Design review of a minibinder against a Klebsiella antirestriction protein

The target was an antirestriction protein from Klebsiella, possibly a single domain of it. Its site was largely helical, with nonpolar M12, F23, L24 and F31, polar E27 and S28, a loop carrying G21 and Y22, and the lysines K96 and K100.

Target sequence: MKVKKIPQRQRMSFLPSLFGGYFLTGESFVFGFMDKYAKDYTGGHYEFMKAENGAMYLKPDNGYYLSLPNYFNEVISADFCGIIATSYALNWLIHKAHIKGNDQLFNLLLDRNQKLNDYIGTFKDKDYDLVKFAIN

Starting binder, 87 residues: DDEWELYEAIRKKLREAKREADDDDDDDDDEFILRIRVGDPETGEPSTLEAEFDPDDVSLDGFKRLLNFLLSYSNGRFEITVEKVRN

Predicted structure:
């Protein structure tokens, strides 16, 4: 499945499209996730990525060694770091939307999460297992 | 530099709005709406972004990146407003 980098003129709409009205919070979660769990991460530029099925994720400028609380400990590509961080952000925001009773946001985030999971489902067995372990 | 000054001004306004909410509201929900109106530099068409957020959930780095983007994106002007969300 092909994945495209979002051009600069379309970056303004990407985050609201991914996280809805909570897009500042979603973006902050991704940055905080990488800051907390990616070894030697010091920030940097993010690209916005969109797959043919509509899956969207933020992509950091490098791969990193991720050390997660579920005992995932691996060197991971920039794309997979971004996919993993975005998956955690979506799941956290889904929970937040549910607690707040914001059904419109909840359904948007569920759709975005499903598309990301469907994209992960197209990975080769080794990559699929790796990413599914990280996000579980 | 100019991005730091703008950031500090917005941060100051957010802290003041939170202080006012604490004085006037017993509710535990301290969410705010940030509204941004900015013109597309290529077409001139206005775009409006709305973000609902709890200041405790939003990082300084996220705000800085948004402000840096707006400063580079806007050949004209952009407008920012911040309001407390009331339940």
């Amino acid at each position: 499945m092909k994945v495209k980098k979002i051009p600069q003129r379309q970056r303004m709409s990407f985050l609201p499209s991914l996280f809805g009205g909570y897009f500042l919070t979603g973006e902050s979660f991704v940055f905080g996730f990488m800051d907390k769990y990616a070894k030697d991460y010091t920030g940097g530029h993010y690209e916005f990525m969109k797959a043919e099925n509509g899956a969207m994720y933020l992509k950091p400028d490098n791969g990193y060694y991720l050390s997660l609380p579920n005992y995932f400990n691996e060197v991971i590509s920039a794309d997979f770091c971004g996919i993993i961080a975005t998956s955690y952000a979506l799941n956290w925001l889904i929970h937040k939307a549910h607690i707040k009773g914001n059904d419109q946001l909840f359904n948007l985030l569920l759709d975005r999460n499903q598309k990301l999971n469907d994209y992960i489902g197209t990975f080769k067995d080794k990559d699929y297992d790796l990413v599914k372990f990280a996000i579980n | 530099d100019d991005e730091w000054e703008l950031y500090e001004a917005i941060r100051k306004k957010l802290r003041e709005a939170k202080r006012e909410a604490d004085d006037d509201d017993d509710d535990d929900d301290d969410e705010f709406i940030l509204r941004i109106r900015v013109g597309d530099p290529e077409t001139g068409e206005p775009s409006t972004l709305e973000a609902e957020f709890d200041p405790d959930d939003v990082s300084l780095d996220g705000f800085k990146r948004l402000l840096n983007f707006l400063l580079s994106y806007s050949n004209g002007r952009f407008e920012i407003t911040v309001e407390k969300v009331r339940n």

The binder met this site with two strands, a loop and its second helix. All structures and binding changes here were computed, not measured. Each step altered the baseline, meaning the best design up to then.

Step 1 was R65->Y in the binder's second helix, where arginine lay against target F31 and hydrogen-bonded to the backbone of target G44. The change weakened predicted binding. No reliable pose emerged, but tyrosine probably could not replace a flexible, charged side chain here.

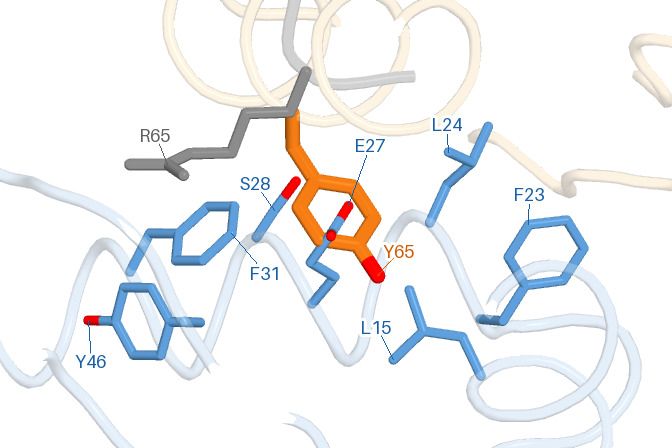
R65->Y laid onto the baseline pose near target E27, F31 and Y46, with the old side chain gray, the new one orange and the target blue. Throughout, dashed lines are the polar contacts of just the one model drawn; some don't hold up in repeat predictions, and the text doesn't count them.

Step 2 made F69->L in the same helix, where phenylalanine rested on target R11 and M12. This binder roughly matched the baseline in modelled binding and was not kept. Leucine held the same contacts, suggesting that an aromatic ring was unnecessary.

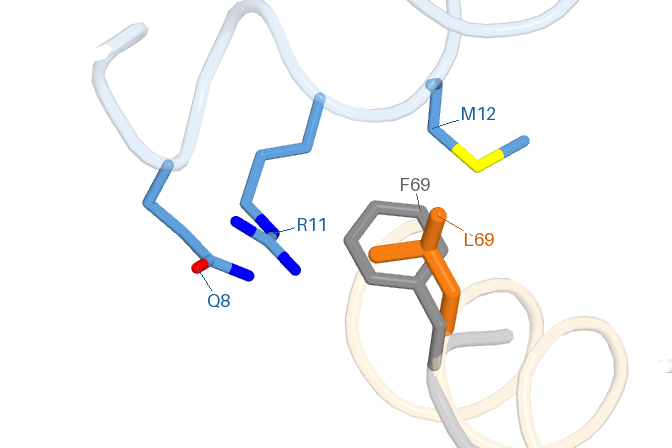
F69->L beside target Q8, R11 and M12.

Step 3 was E52->Q on the second strand. The glutamate paired backbone to backbone with target G21 and packed against target Y22. The change favored predicted binding and became the baseline. Glutamine kept those contacts and added a hydrogen bond to Y22, which may explain the gain. Binder E31 also settled against that ring.

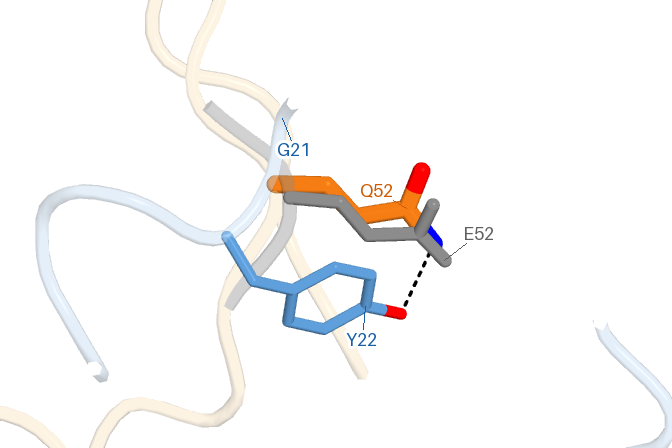
E52->Q beside target G21 and Y22.

Step 4 tried E31->F on the first strand, where glutamate packed against and hydrogen-bonded to target Y22 and formed a salt bridge with target K100. Predicted affinity fell sharply. The complex could not be modelled with confidence, and phenylalanine could have supplied neither polar interaction.

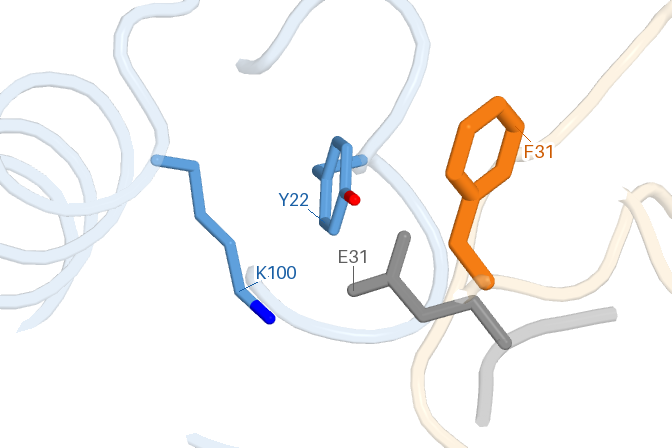
E31->F beside target Y22 and K100.

Step 5 made V58->H in the binder's loop, where valine sat against target L24. In the model this was a large setback. There was no dependable pose, though a bulkier, more polar ring plausibly suited the leucine poorly.

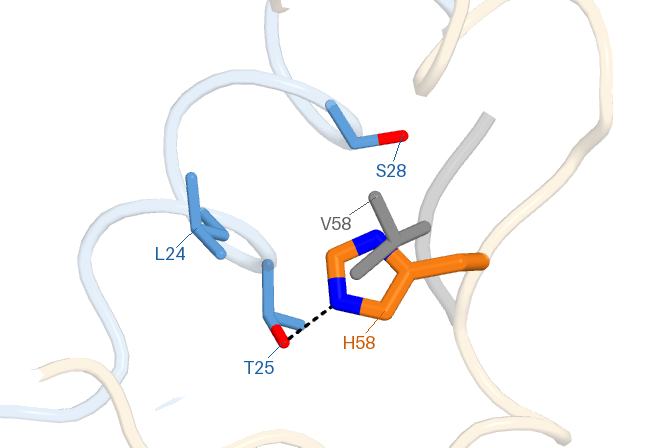
V58->H beside target L24, T25 and S28.

Step 6 was E31->Q, replacing the glutamate that engaged target Y22 and K100. The predicted grip was far looser, with the pose uncertain. Glutamine has nearly the same shape and can still hydrogen-bond, so the negative charge was probably what mattered.

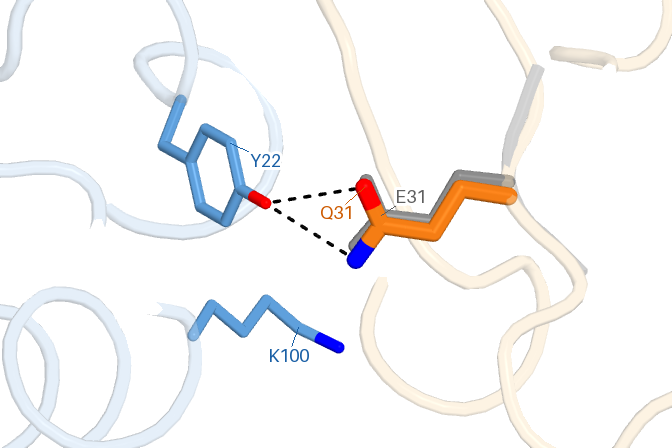
E31->Q beside target Y22 and K100.

Step 7 changed L66->M in the second helix, at a leucine touching target L24. It left predicted binding about as it was and was set aside. Methionine still met L24, apparently an adequate nonpolar substitute.

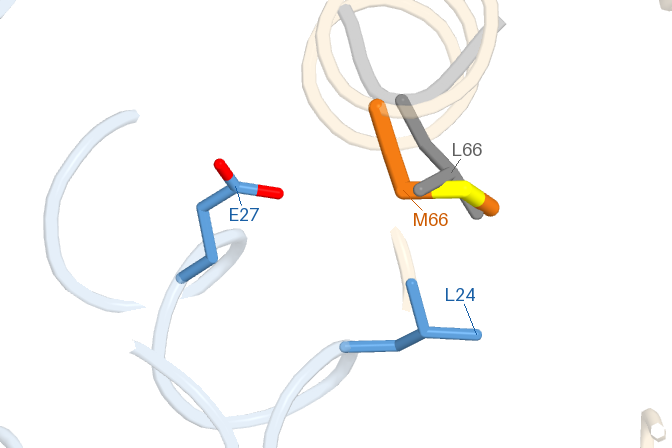
L66->M beside target L24 and E27.

Step 8 combined E31->F, V58->A, S59->N and R65->D. On the target, the glutamate had engaged Y22 and K100, the valine L24, the serine S28 through its backbone, and the arginine F31, Y46 and G44. The variant fell far short of the baseline in computed binding and had no trustworthy pose. E31->F had been very costly alone, so little could be learned about the other changes.

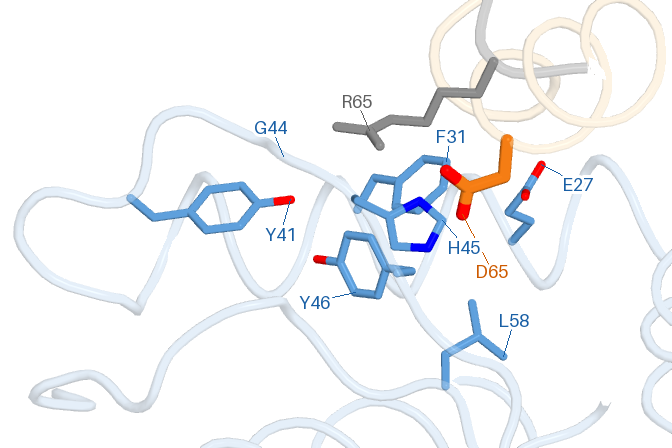
R65->D laid onto the baseline pose near target E27, F31, G44 and Y46.

Step 9 was G62->S in the second helix, where glycine only grazed target E27, S28 and F31. The change strongly favored predicted binding and became the baseline. Serine hydrogen-bonded to target E27 and S28, including the S28 backbone. A small hydroxyl seemed to fill unused space among polar partners. Binder E31 also gained a salt bridge to target K96.

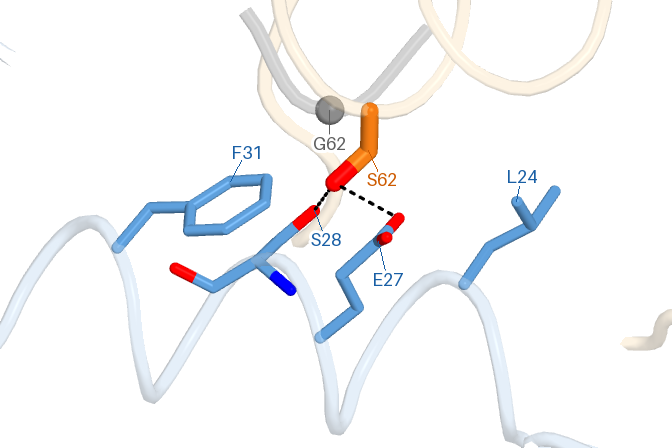
G62->S among target L24, E27, S28 and F31.

Step 10 joined L34->A and E50->A in the strands with R65->F and L66->F in the helix. Binder L34 had brushed target L24, and binder E50 target G21 and F23. The arginine had contacted target F31 and G44, and binder L66 target M12 and L24. Predicted affinity dropped steeply. The pose shifted, with binder F65 against target E27 and F48 and binder F66 against target F23 and L24. The rings may have displaced the helix, but no single change could be blamed.

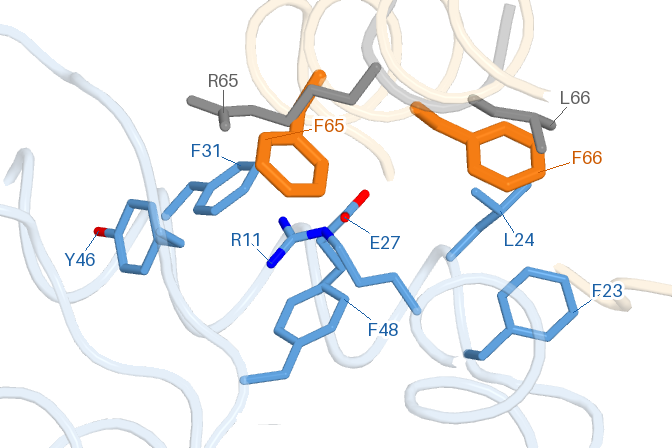
R65->F and L66->F near target F23, L24, E27 and F48.

Step 11 combined E31->Y, L49->D, Q52->L and S62->T. On the target, the glutamate had bound Y22 and both lysines, the leucine M12, P16 and F23, the glutamine G21 and Y22, and the serine E27 and S28. The computed result was a severe setback, without a credible pose. Losing the charge at binder position 31 might have sufficed, and aspartate was an unlikely partner for a nonpolar patch, but the effects were inseparable.

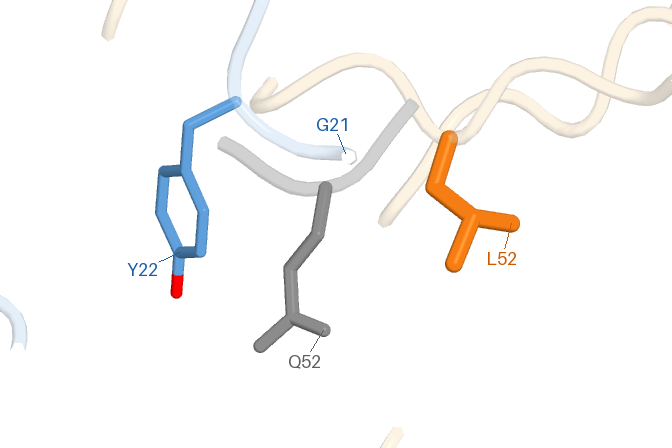
Q52->L laid onto the baseline pose beside target G21 and Y22.

Step 12 made V58->L at the loop valine resting on target L24. The modelled grip was looser. Leucine reached target L24 and T25, but binder F53 lost target L24 and binder L66 lost target M12. Even a slightly larger side chain appeared to disturb the surrounding packing.

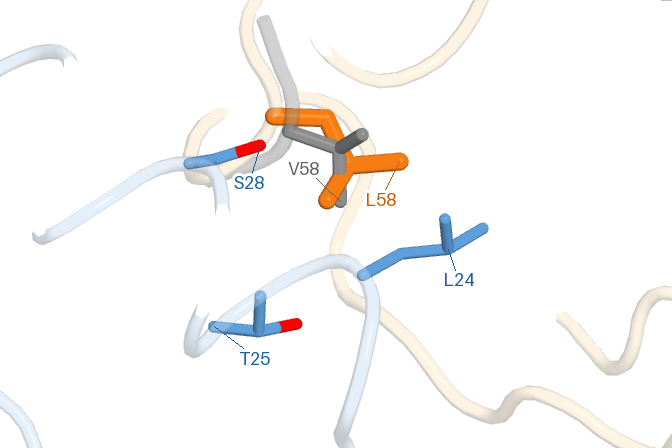
V58->L beside target L24, T25 and S28.

Step 13 was D61->K in the second helix, where aspartate lay against target F31. It left predicted binding essentially unchanged and was not retained. Lysine kept that contact without finding a polar partner. Binder R65 traded its bond to target G44 for a salt bridge with target E27, while binder E31 lost target K96, so gains and losses may have cancelled.

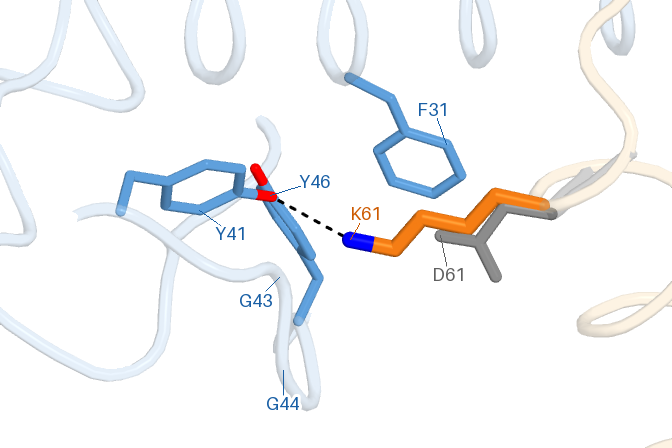
D61->K near target F31, Y41 and Y46.

Step 14 tried V58->E, again replacing the valine on target L24. This binder did far worse than the baseline in predicted binding. Its pose was unresolved, but a longer, charged side chain against leucine was a likely cause.

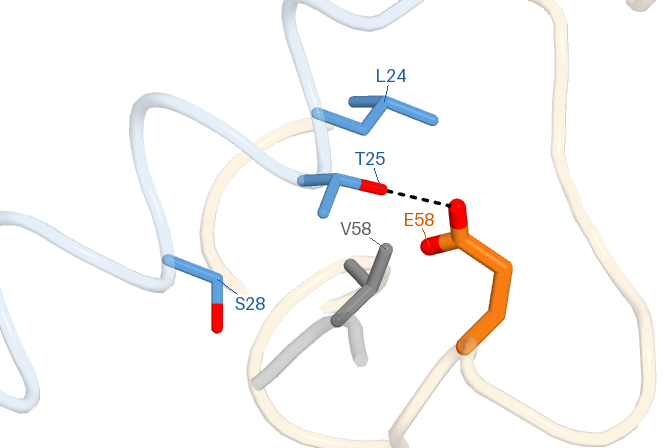
V58->E beside target L24, T25 and S28.

Step 15 was R65->W, at the arginine contacting target F31 and the G44 backbone. The change disfavored modelled binding. Tryptophan packed against target L15, E27, F31 and F48, yet the G44 bond vanished and binder S62 lost its hydrogen bond to target E27. Broader packing apparently did not repay the lost polar contacts, consistent with the tyrosine result.

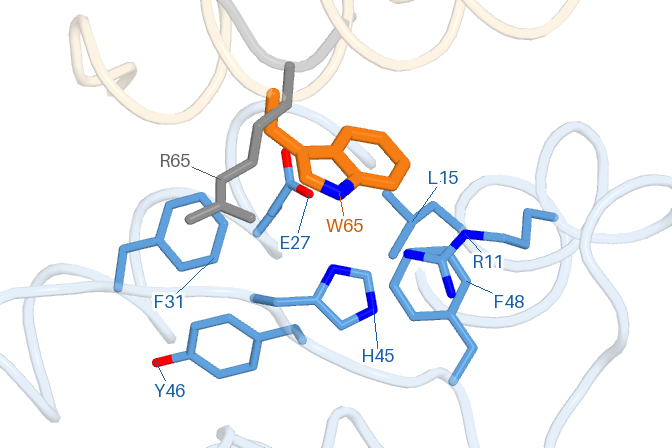
W65 from R65->W among target L15, E27, F31 and F48.

Step 16 made F63->M in the second helix, where phenylalanine only skimmed target L24. Predicted affinity held about steady, and the baseline stayed. Methionine made equally light contact, suggesting that this position contributed little directly.

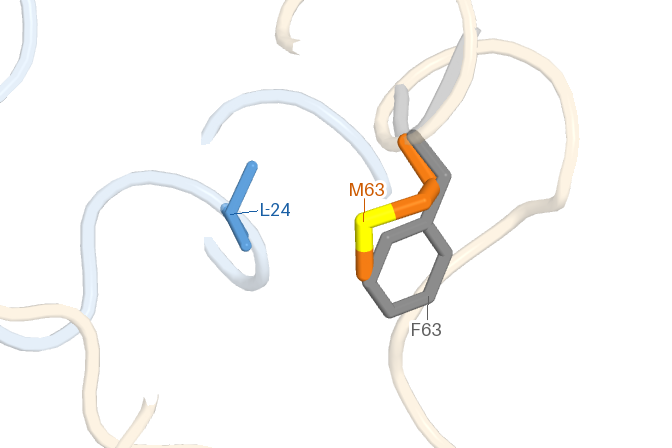
F63->M beside target L24.

Step 17 combined P41->K, Q52->T, D61->R and S72->N. The proline and serine had no lasting target contact, the glutamine engaged target G21 and Y22, and the aspartate lay on target F31. The set was a predicted improvement and became the baseline. Binder R61 kept F31 and added a salt bridge to target D35 and a hydrogen bond to target Y41, partners that lysine had not engaged. Binder T52 kept the backbone pairing and packing but lost the hydrogen bond to Y22, while binder K41 and N72 made no steady contact. The arginine was a plausible source of the gain, though it was never tested alone.

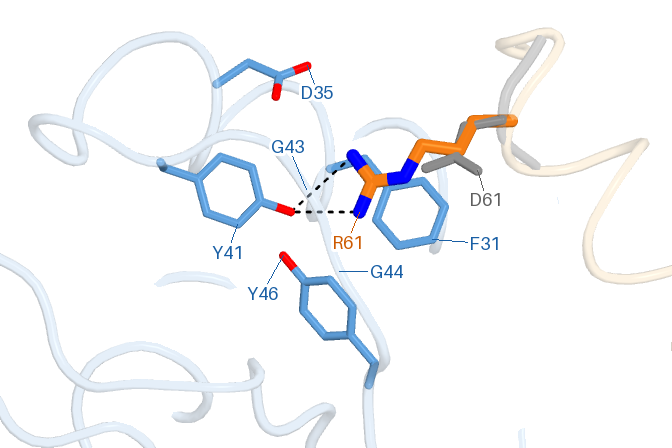
D61->R near target F31, D35 and Y41.

This last baseline was the best design overall, with a confidently modelled interface and far better predicted binding than the start. It carried P41->K, E52->T by way of glutamine, D61->R, G62->S and S72->N.

Final binder: DDEWELYEAIRKKLREAKREADDDDDDDDDEFILRIRVGDKETGEPSTLEATFDPDDVSLRSFKRLLNFLLNYSNGRFEITVEKVRN

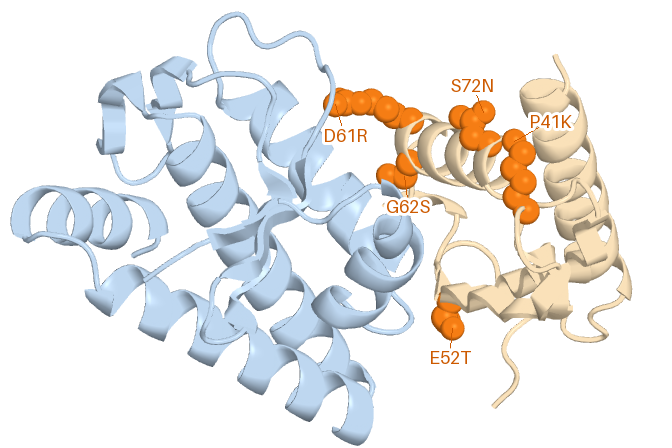
The whole final complex, with the target pale blue, the binder pale orange and side chains that differ from the start as orange spheres.

The predictions favored a binder with well-placed polar groups around closely fitted nonpolar contacts. They supported glutamate at binder position 31 facing target Y22 and K100, valine at 58 against target L24, and serine at 62 bonding to target E27 and S28. Arginine was preferred at 65, where it finally paired with target E27, and more tentatively at 61, reaching target D35 and Y41. At binder position 52, the better designs had a neutral polar residue that preserved backbone pairing with target G21.

Binder L49 and A51 covered target M12, F23 and L24, while binder D57 and S59 engaged target K96 and S28, though none was varied alone. Binder positions 63, 66 and 69 tolerated conservative nonpolar swaps without predicted gain. The model argued against removing the charge at binder position 31, putting anything larger or charged at 58, and placing aromatic rings at 65, even when they touched more of the target.